# Fitting a small helical binder to a Gordonia NIPSNAP protein

How do you cover a surface that is both greasy and charged? On our target, a NIPSNAP domain-containing protein from Gordonia, exposed tryptophans and small aliphatic residues lie beside arginines and the edge of a sheet. A binder has to bury the carbon without stranding the polar groups.

The target sequence, possibly one domain of the protein: MRKDHDLSEAVYIVDRVVTAPGAGREFVRRYRNEYVPAAARRGLVLDSVLVSPPLWLDHDVNTVTAVLAVADVDAWWAAALAARHDPDPSAWWSEVAPLIESRSRTSAARDLNLAALADV

Our starting binder, with 66 residues and three helices: MSSSITEEEIIELLKEILKELKEDLKNGNFDPEFSKSMIDKIEHALESGDFKEIKKVAFETFTWFL

A model of the two together, with the target as the first chain:
């Protein structure tokens, strides 16, 4: 399977979202159905969505970790530059803000890739 | 075209964002604590002349646009 080789250069975007109490399932539904398809058109491909604890809570927060991948650092920059003046991602986050208690986002790479990424 | 972004291009992009953040702060259009924090980080990185520090701040800044 070619996936491991193709992903060896990937840069990941990691969303960590603490949802509002009881909003975990609805946030993940909207993320998968609305955010992910739009992100894919920008070159950000969904890798995984993890939910903590591993059950939907009706009266408490869920913590959602969603991971998107871009092919490499050049694709990451191309996507970032294209998105910089695109109002749509920002508008989506504003629209779902009532479902969110807090969020953070980081970009990361596999540790074994870091020497190659430094050269670019 | 698939050439890598250059050091000069990253520096110019950060200068553009810095100008935009300062304008947003002046106009009250954005979260002032977030804008002040990012302005401080970008200014210190650019003043340092250390491209590794500049690249670090660029990754942190542009991640939010993706």
């Amino acid at each position: 399977m070619r996936k491991d080789h193709d992903l060896s250069e990937a840069v990941y975007i990691v969303d960590r979202v603490v949802t509002a109490p009881g909003a975990g399932r609805e946030f993940v539904r909207r993320y998968r159905n609305e955010y992910v398809p739009a992100a894919a058109r920008r070159g950000l491909v969904l890798d995984s969505v993890l939910v903590s604890p591993p059950l939907w809570l009706d009266h408490d927060v869920n913590t959602v970790t969603a991971v998107l991948a871009v092919a490499d650092v050049d694709a990451w920059w191309a996507a970032a530059l294209a998105a910089r003046h695109d109002p749509d991602p920002s508008a989506w986050w504003s629209e779902v803000a009532p479902l969110i208690e807090s969020r953070s986002r980081t970009s990361a790479a596999r540790d074994l890739n870091l020497a190659a990424l430094a050269d670019v | 075209m698939s050439s890598s972004i250059t050091e000069e291009e990253i520096i110019e992009l950060l200068k553009e964002i810095l100008k935009e953040l300062k304008e947003d702060l002046k106009n009250g259009n954005f979260d002032p604590e977030f804008s002040k924090s990012m302005i401080d980080k970008i200014e210190h990185a650019l003043e340092s002349g250390d491209f590794k520090e500049i690249k670090k701040v660029a990754f942190e800044t542009f991640t939010w646009f993706l």

Every structure and outcome here comes from computational prediction, and none has been tested experimentally. We compare each variant with the reference, the best design so far. Changes are always in the binder.

## The helical face and the C-terminal pocket

We begin with I5E/E16A/F62L, and computed binding stays about level. Position 5 loses touch with target W77, and A16 rests against target R84 without the former salt bridge. Where F62 spanned the target's W76, W77, A80 and R84, leucine reaches only A80. The binder's L13 and F59 pick up target A80 and W77 respectively, which may compensate.

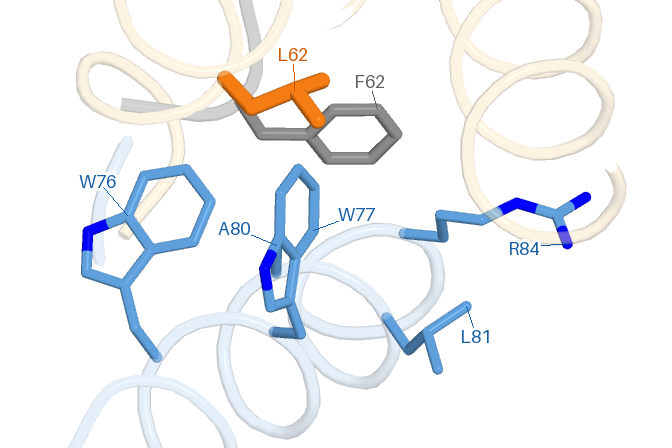
F62L beside target W76, W77, A80, L81 and R84, with the old side chain gray, the new one orange and target residues blue. Each close-up shows one of several predicted models, with close polar atoms joined by dashes; the description keeps to bonds found in a majority of the models.

With L66M, predicted binding is stronger. The binder's terminal residue still sits among the target's I13, W76, A79 and A80 and hydrogen-bonds to R42 through the backbone, though its contacts with Y35 and L44 go. Flexible, unbranched methionine may fit this hydrophobic pocket more easily, but the contacts alone don't explain the gain. This becomes the reference.

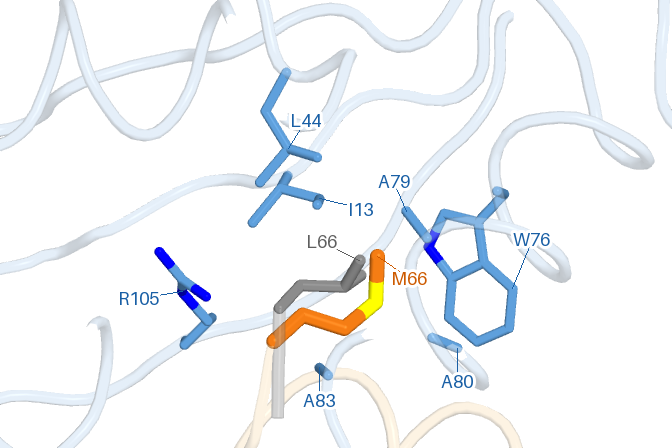
L66M among target I13, L44, W76, A79, A80, A83 and R105.

Next is E16R, and the modelled interaction gets weaker. The glutamate on helix 1 forms a salt bridge with target R84, whereas arginine brings a second positive charge up against it. Repulsion is the likely cost, and we keep E16.

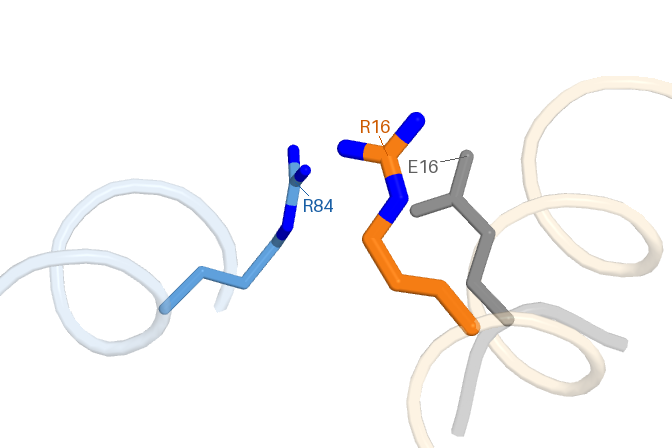
E16R beside target R84.

S2Y/I5V/E20D is predicted to bind more weakly, so the reference stands. Y2 only grazes target D74, V5 still meets target W77, and D20 preserves the salt bridge to target R84. With the pairings so similar, we cannot identify the cause.

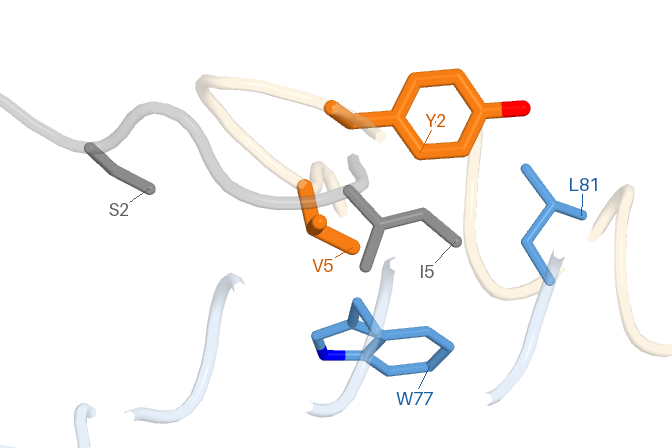
I5V and S2Y near target W77 and L81.

## Helix 3 and the tryptophans

For E16D/A58G/F59L, computed binding goes down sharply. The binder cannot be placed reliably, so we have only the old contacts: E16 pairs with target R84, A58 brushes target W76 and W77, and F59 lies against W76. Glycine might loosen helix 3, and leucine offers less flat surface to a tryptophan. We drop the set.

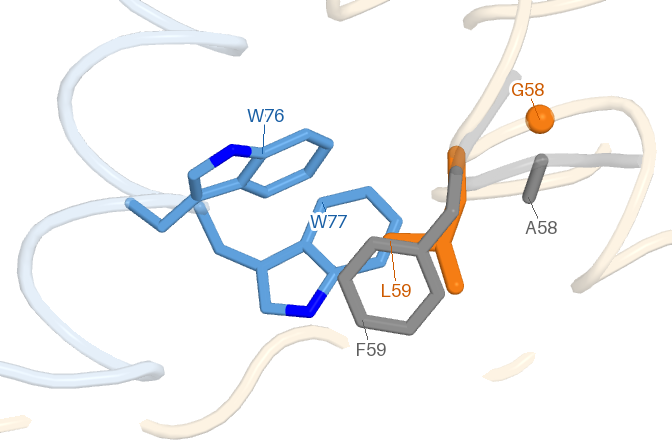
F59L and A58G beside target W76 and W77.

F59Y/F62P/T63R is predicted to destabilize the complex greatly and is dropped, again without a trustworthy binding geometry. In the reference, both phenylalanines touch target W76, and T63 hydrogen-bonds to target S107. Proline could break the helix, and arginine could be repelled by target R105, but we cannot separate these effects.

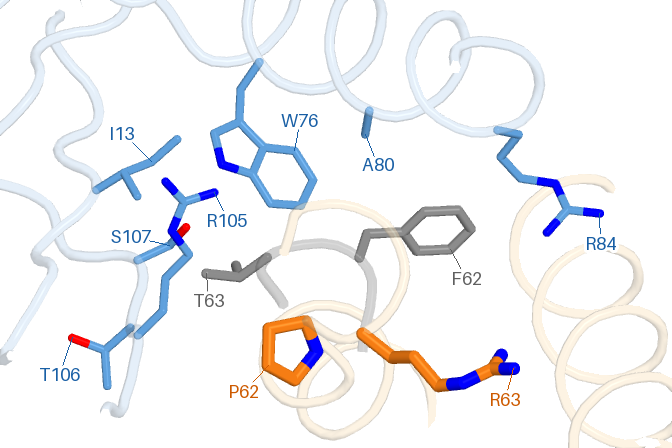
T63R and F62P laid onto the earlier design's pose, with target I13, W76, A80, R84, R105, T106 and S107.

K55H leaves the modelled interaction essentially unchanged. Lysine's hydrogen bond to the backbone of target V120 disappears, and histidine finds no lasting partner, while binder I17 now touches target R84. That hydrogen bond seems dispensable, though K55 stays in the reference.

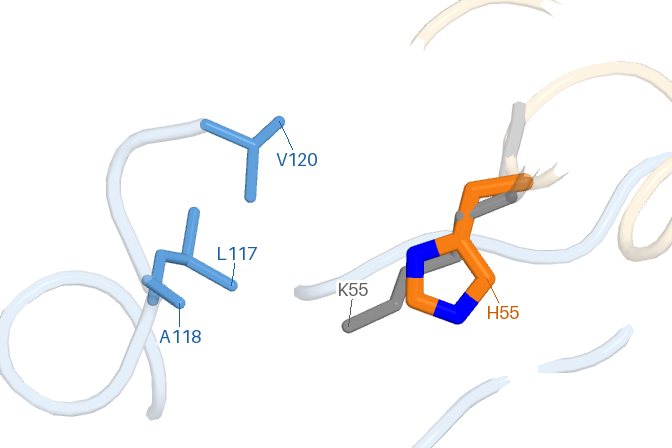
K55H near target L117, A118 and V120.

## The R84 side and the N-terminal loop

Now take S2Y/E16S/F62L: computed binding goes up. Serine replaces the salt bridge to target R84 with a hydrogen bond and close contact, Y2 skims target D74, and L62 again touches just A80. On helix 1, L13 gains target A80 and R84, and I17 gains R84. Perhaps smaller side chains let this helix settle closer, although no change is isolated. All three enter the reference.

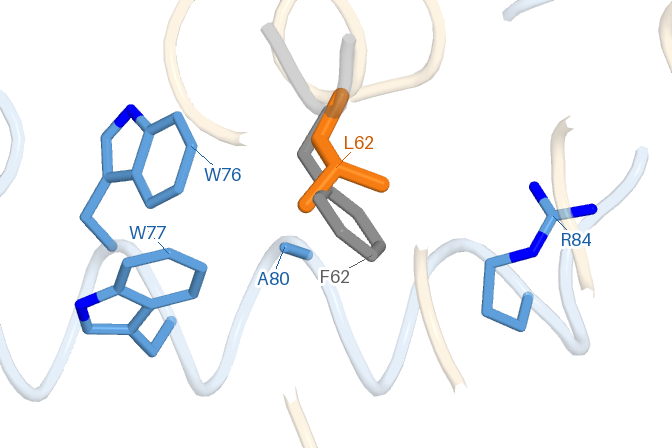
F62L with target W76, W77, A80 and R84.

With Y2F/S4E/I5L, predicted binding is much weaker. F2 remains marginal at target D74, and L5 keeps the contacts with target W77 and L81. E4 loses serine's light touch on D74, possibly because the two acids repel. Helix 1 also loses contact from L13 to target A80 and from S16 to target R84. We keep the previous loop.

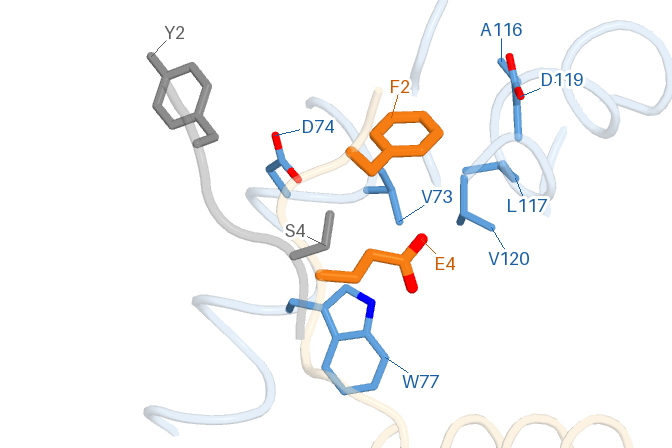
Y2F and S4E, with the old binder laid onto the new pose, near target V73, D74, W77, A116, L117, D119 and V120.

S3H makes no appreciable difference to computed binding. Serine only brushes target D74, and histidine has no persistent contact, which suggests a peripheral position. The reference retains S3.

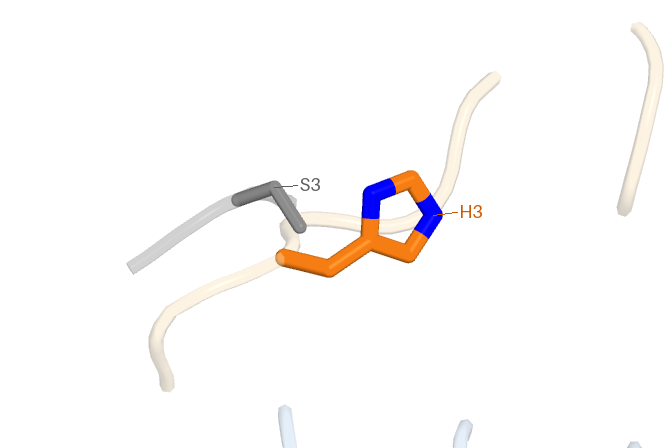
S3H, with no target residue close enough to be drawn.

## The strand edge and its neighbours

For E33K/S35V/T63L, the modelled interaction gets far weaker. Positions 33 and 35, on helix 2, stay clear of the target. L63 adds contact with target W76 and keeps the backbone bond to R105, but it has no hydroxyl to offer S107. Binder W64 also loses its hydrogen bond to the R105 backbone. The strand may prefer a small polar neighbour, though the helix 2 changes could matter too. None is kept.

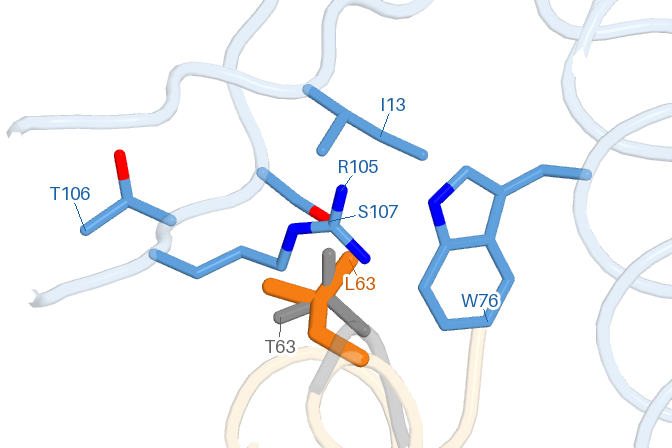
L63 replacing threonine (T63L) beside target I13, W76, R105, T106 and S107.

L13M/K52L/F65I is predicted to destabilize the complex, and we set it aside. L13 spans the target's W77, A80, L81 and R84, but methionine keeps only L81 and R84. Position 52 loses a faint contact with target V120, while I65 sits more firmly against target A83 and R84. Thinner packing at position 13 is a plausible cause.

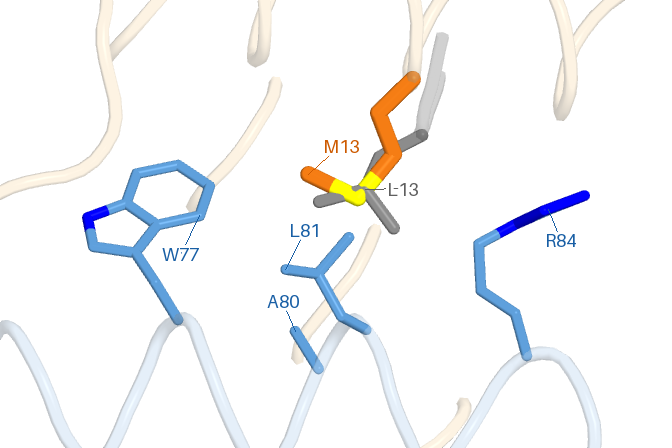
L13M with target W77, A80, L81 and R84.

## Between W77 and the target's tail

K55V brings computed binding down. In the present reference, lysine lies along target W77 and V120, and valine reaches neither. The binder's L13, S16 and W64 lose contacts as well, hinting at a wider shift. Lysine stays.

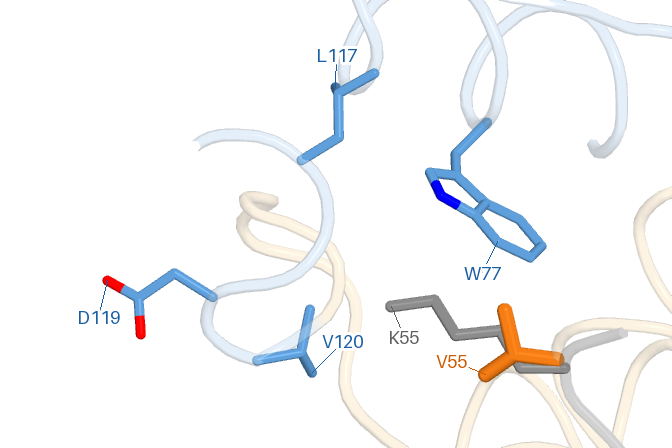
K55V near target W77, L117, D119 and V120.

And K55F? Predicted binding is far weaker, so we again keep lysine. The ring touches target W77 but not V120, and binder A58 loses W77 as L62 gains it. Since histidine was tolerated in an earlier reference even without contacts, this position may prefer polarity to hydrophobic surface.

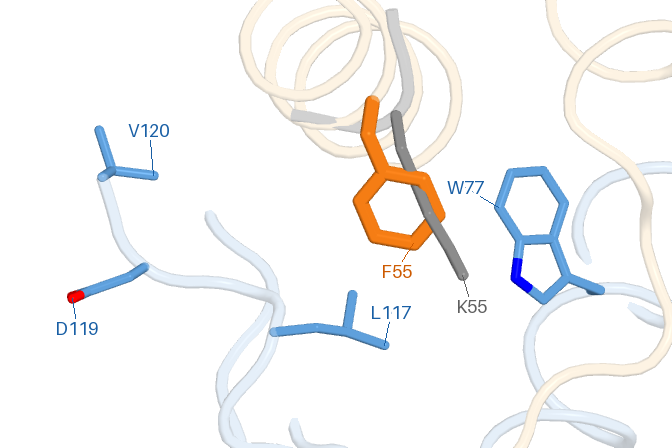
K55F near target W77, L117, D119 and V120.

## Around R84 and the pocket

I17A/E20D/F34L is predicted to bind more tightly. A17 makes only glancing contact with target R84, where isoleucine pressed against it, and D20 maintains the salt bridge. Position 34 touches the target in neither form. Shorter side chains may accommodate R84 better, or the binder's own packing may shift; the contacts don't settle it. We adopt all three.

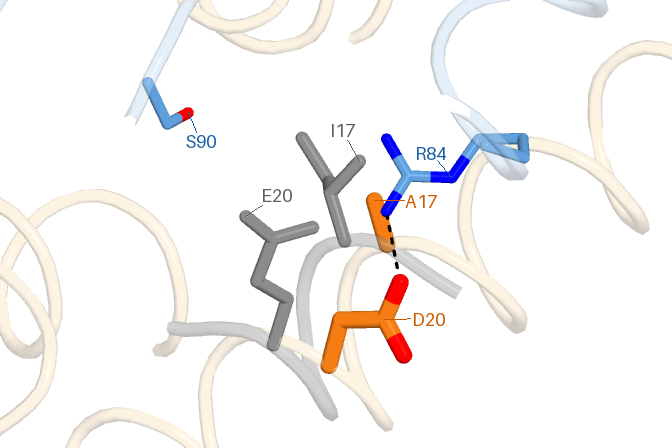
E20D and I17A with target R84 and S90.

With I5V/F65I/M66V, computed binding drops steeply, and the reference holds. V5 still meets target W77, and I65 rests on target A83. V66 stays in the pocket, gaining target I13 but losing A79. Meanwhile, target R84 loses both its hydrogen bond to S16 and its salt bridge to D20. Beta-branched residues at the end of helix 3 may disturb the fit, though I5V could contribute.

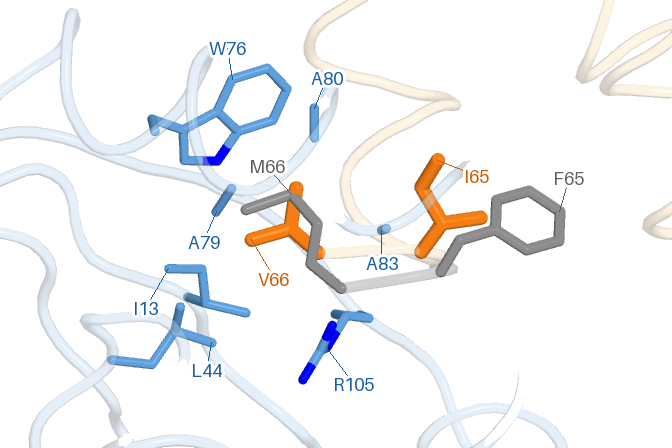
M66V and F65I among target I13, L44, W76, A79, A80, A83 and R105.

## What this target wants

The best design carries S2Y/E16S/I17A/E20D/F34L/F62L/L66M. It is predicted to bind far more tightly than the starting binder, with a confidently modelled interface.

Its sequence: MYSSITEEEIIELLKSALKDLKEDLKNGNFDPELSKSMIDKIEHALESGDFKEIKKVAFETLTWFM

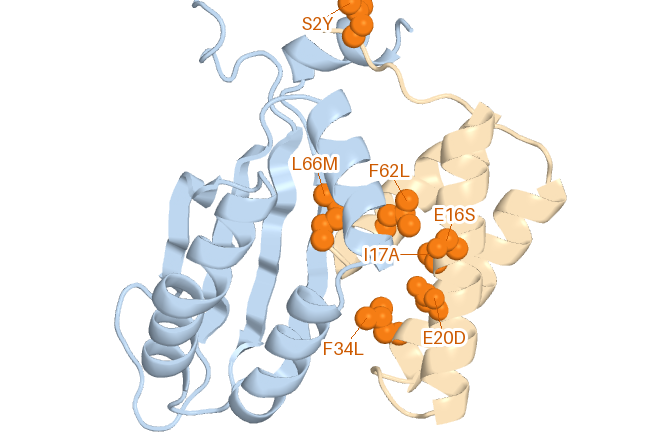
The whole final complex, with the target pale blue, the binder pale orange and side chains that differ from the start as orange spheres.

The predictions favor a hydrophobic cover over the target's tryptophan-bearing helix. The binder's I5, I10, L13, A58 and F59 surround target W77, F59 also reaches V73 and W76, and L13 and L62 meet A80. Methionine is favored over leucine at position 66, in the pocket lined by target L44, W76, A79 and A80.

Around that core, they favor polar partners. Target R84 takes a hydrogen bond from S16 and a salt bridge from D20. Along the target's strand, T63 hydrogen-bonds to S107 and, through the backbone, to R105, while W64 covers R103 to R105. Position 55 does best with lysine or histidine.

The clearest things to avoid, by these predictions, are arginine at 16 and valine or phenylalanine at 55. Glycine or proline in helix 3, replacing T63, an acid at 4 and beta-branched residues at 65 and 66 also look risky, though each appears only alongside other changes.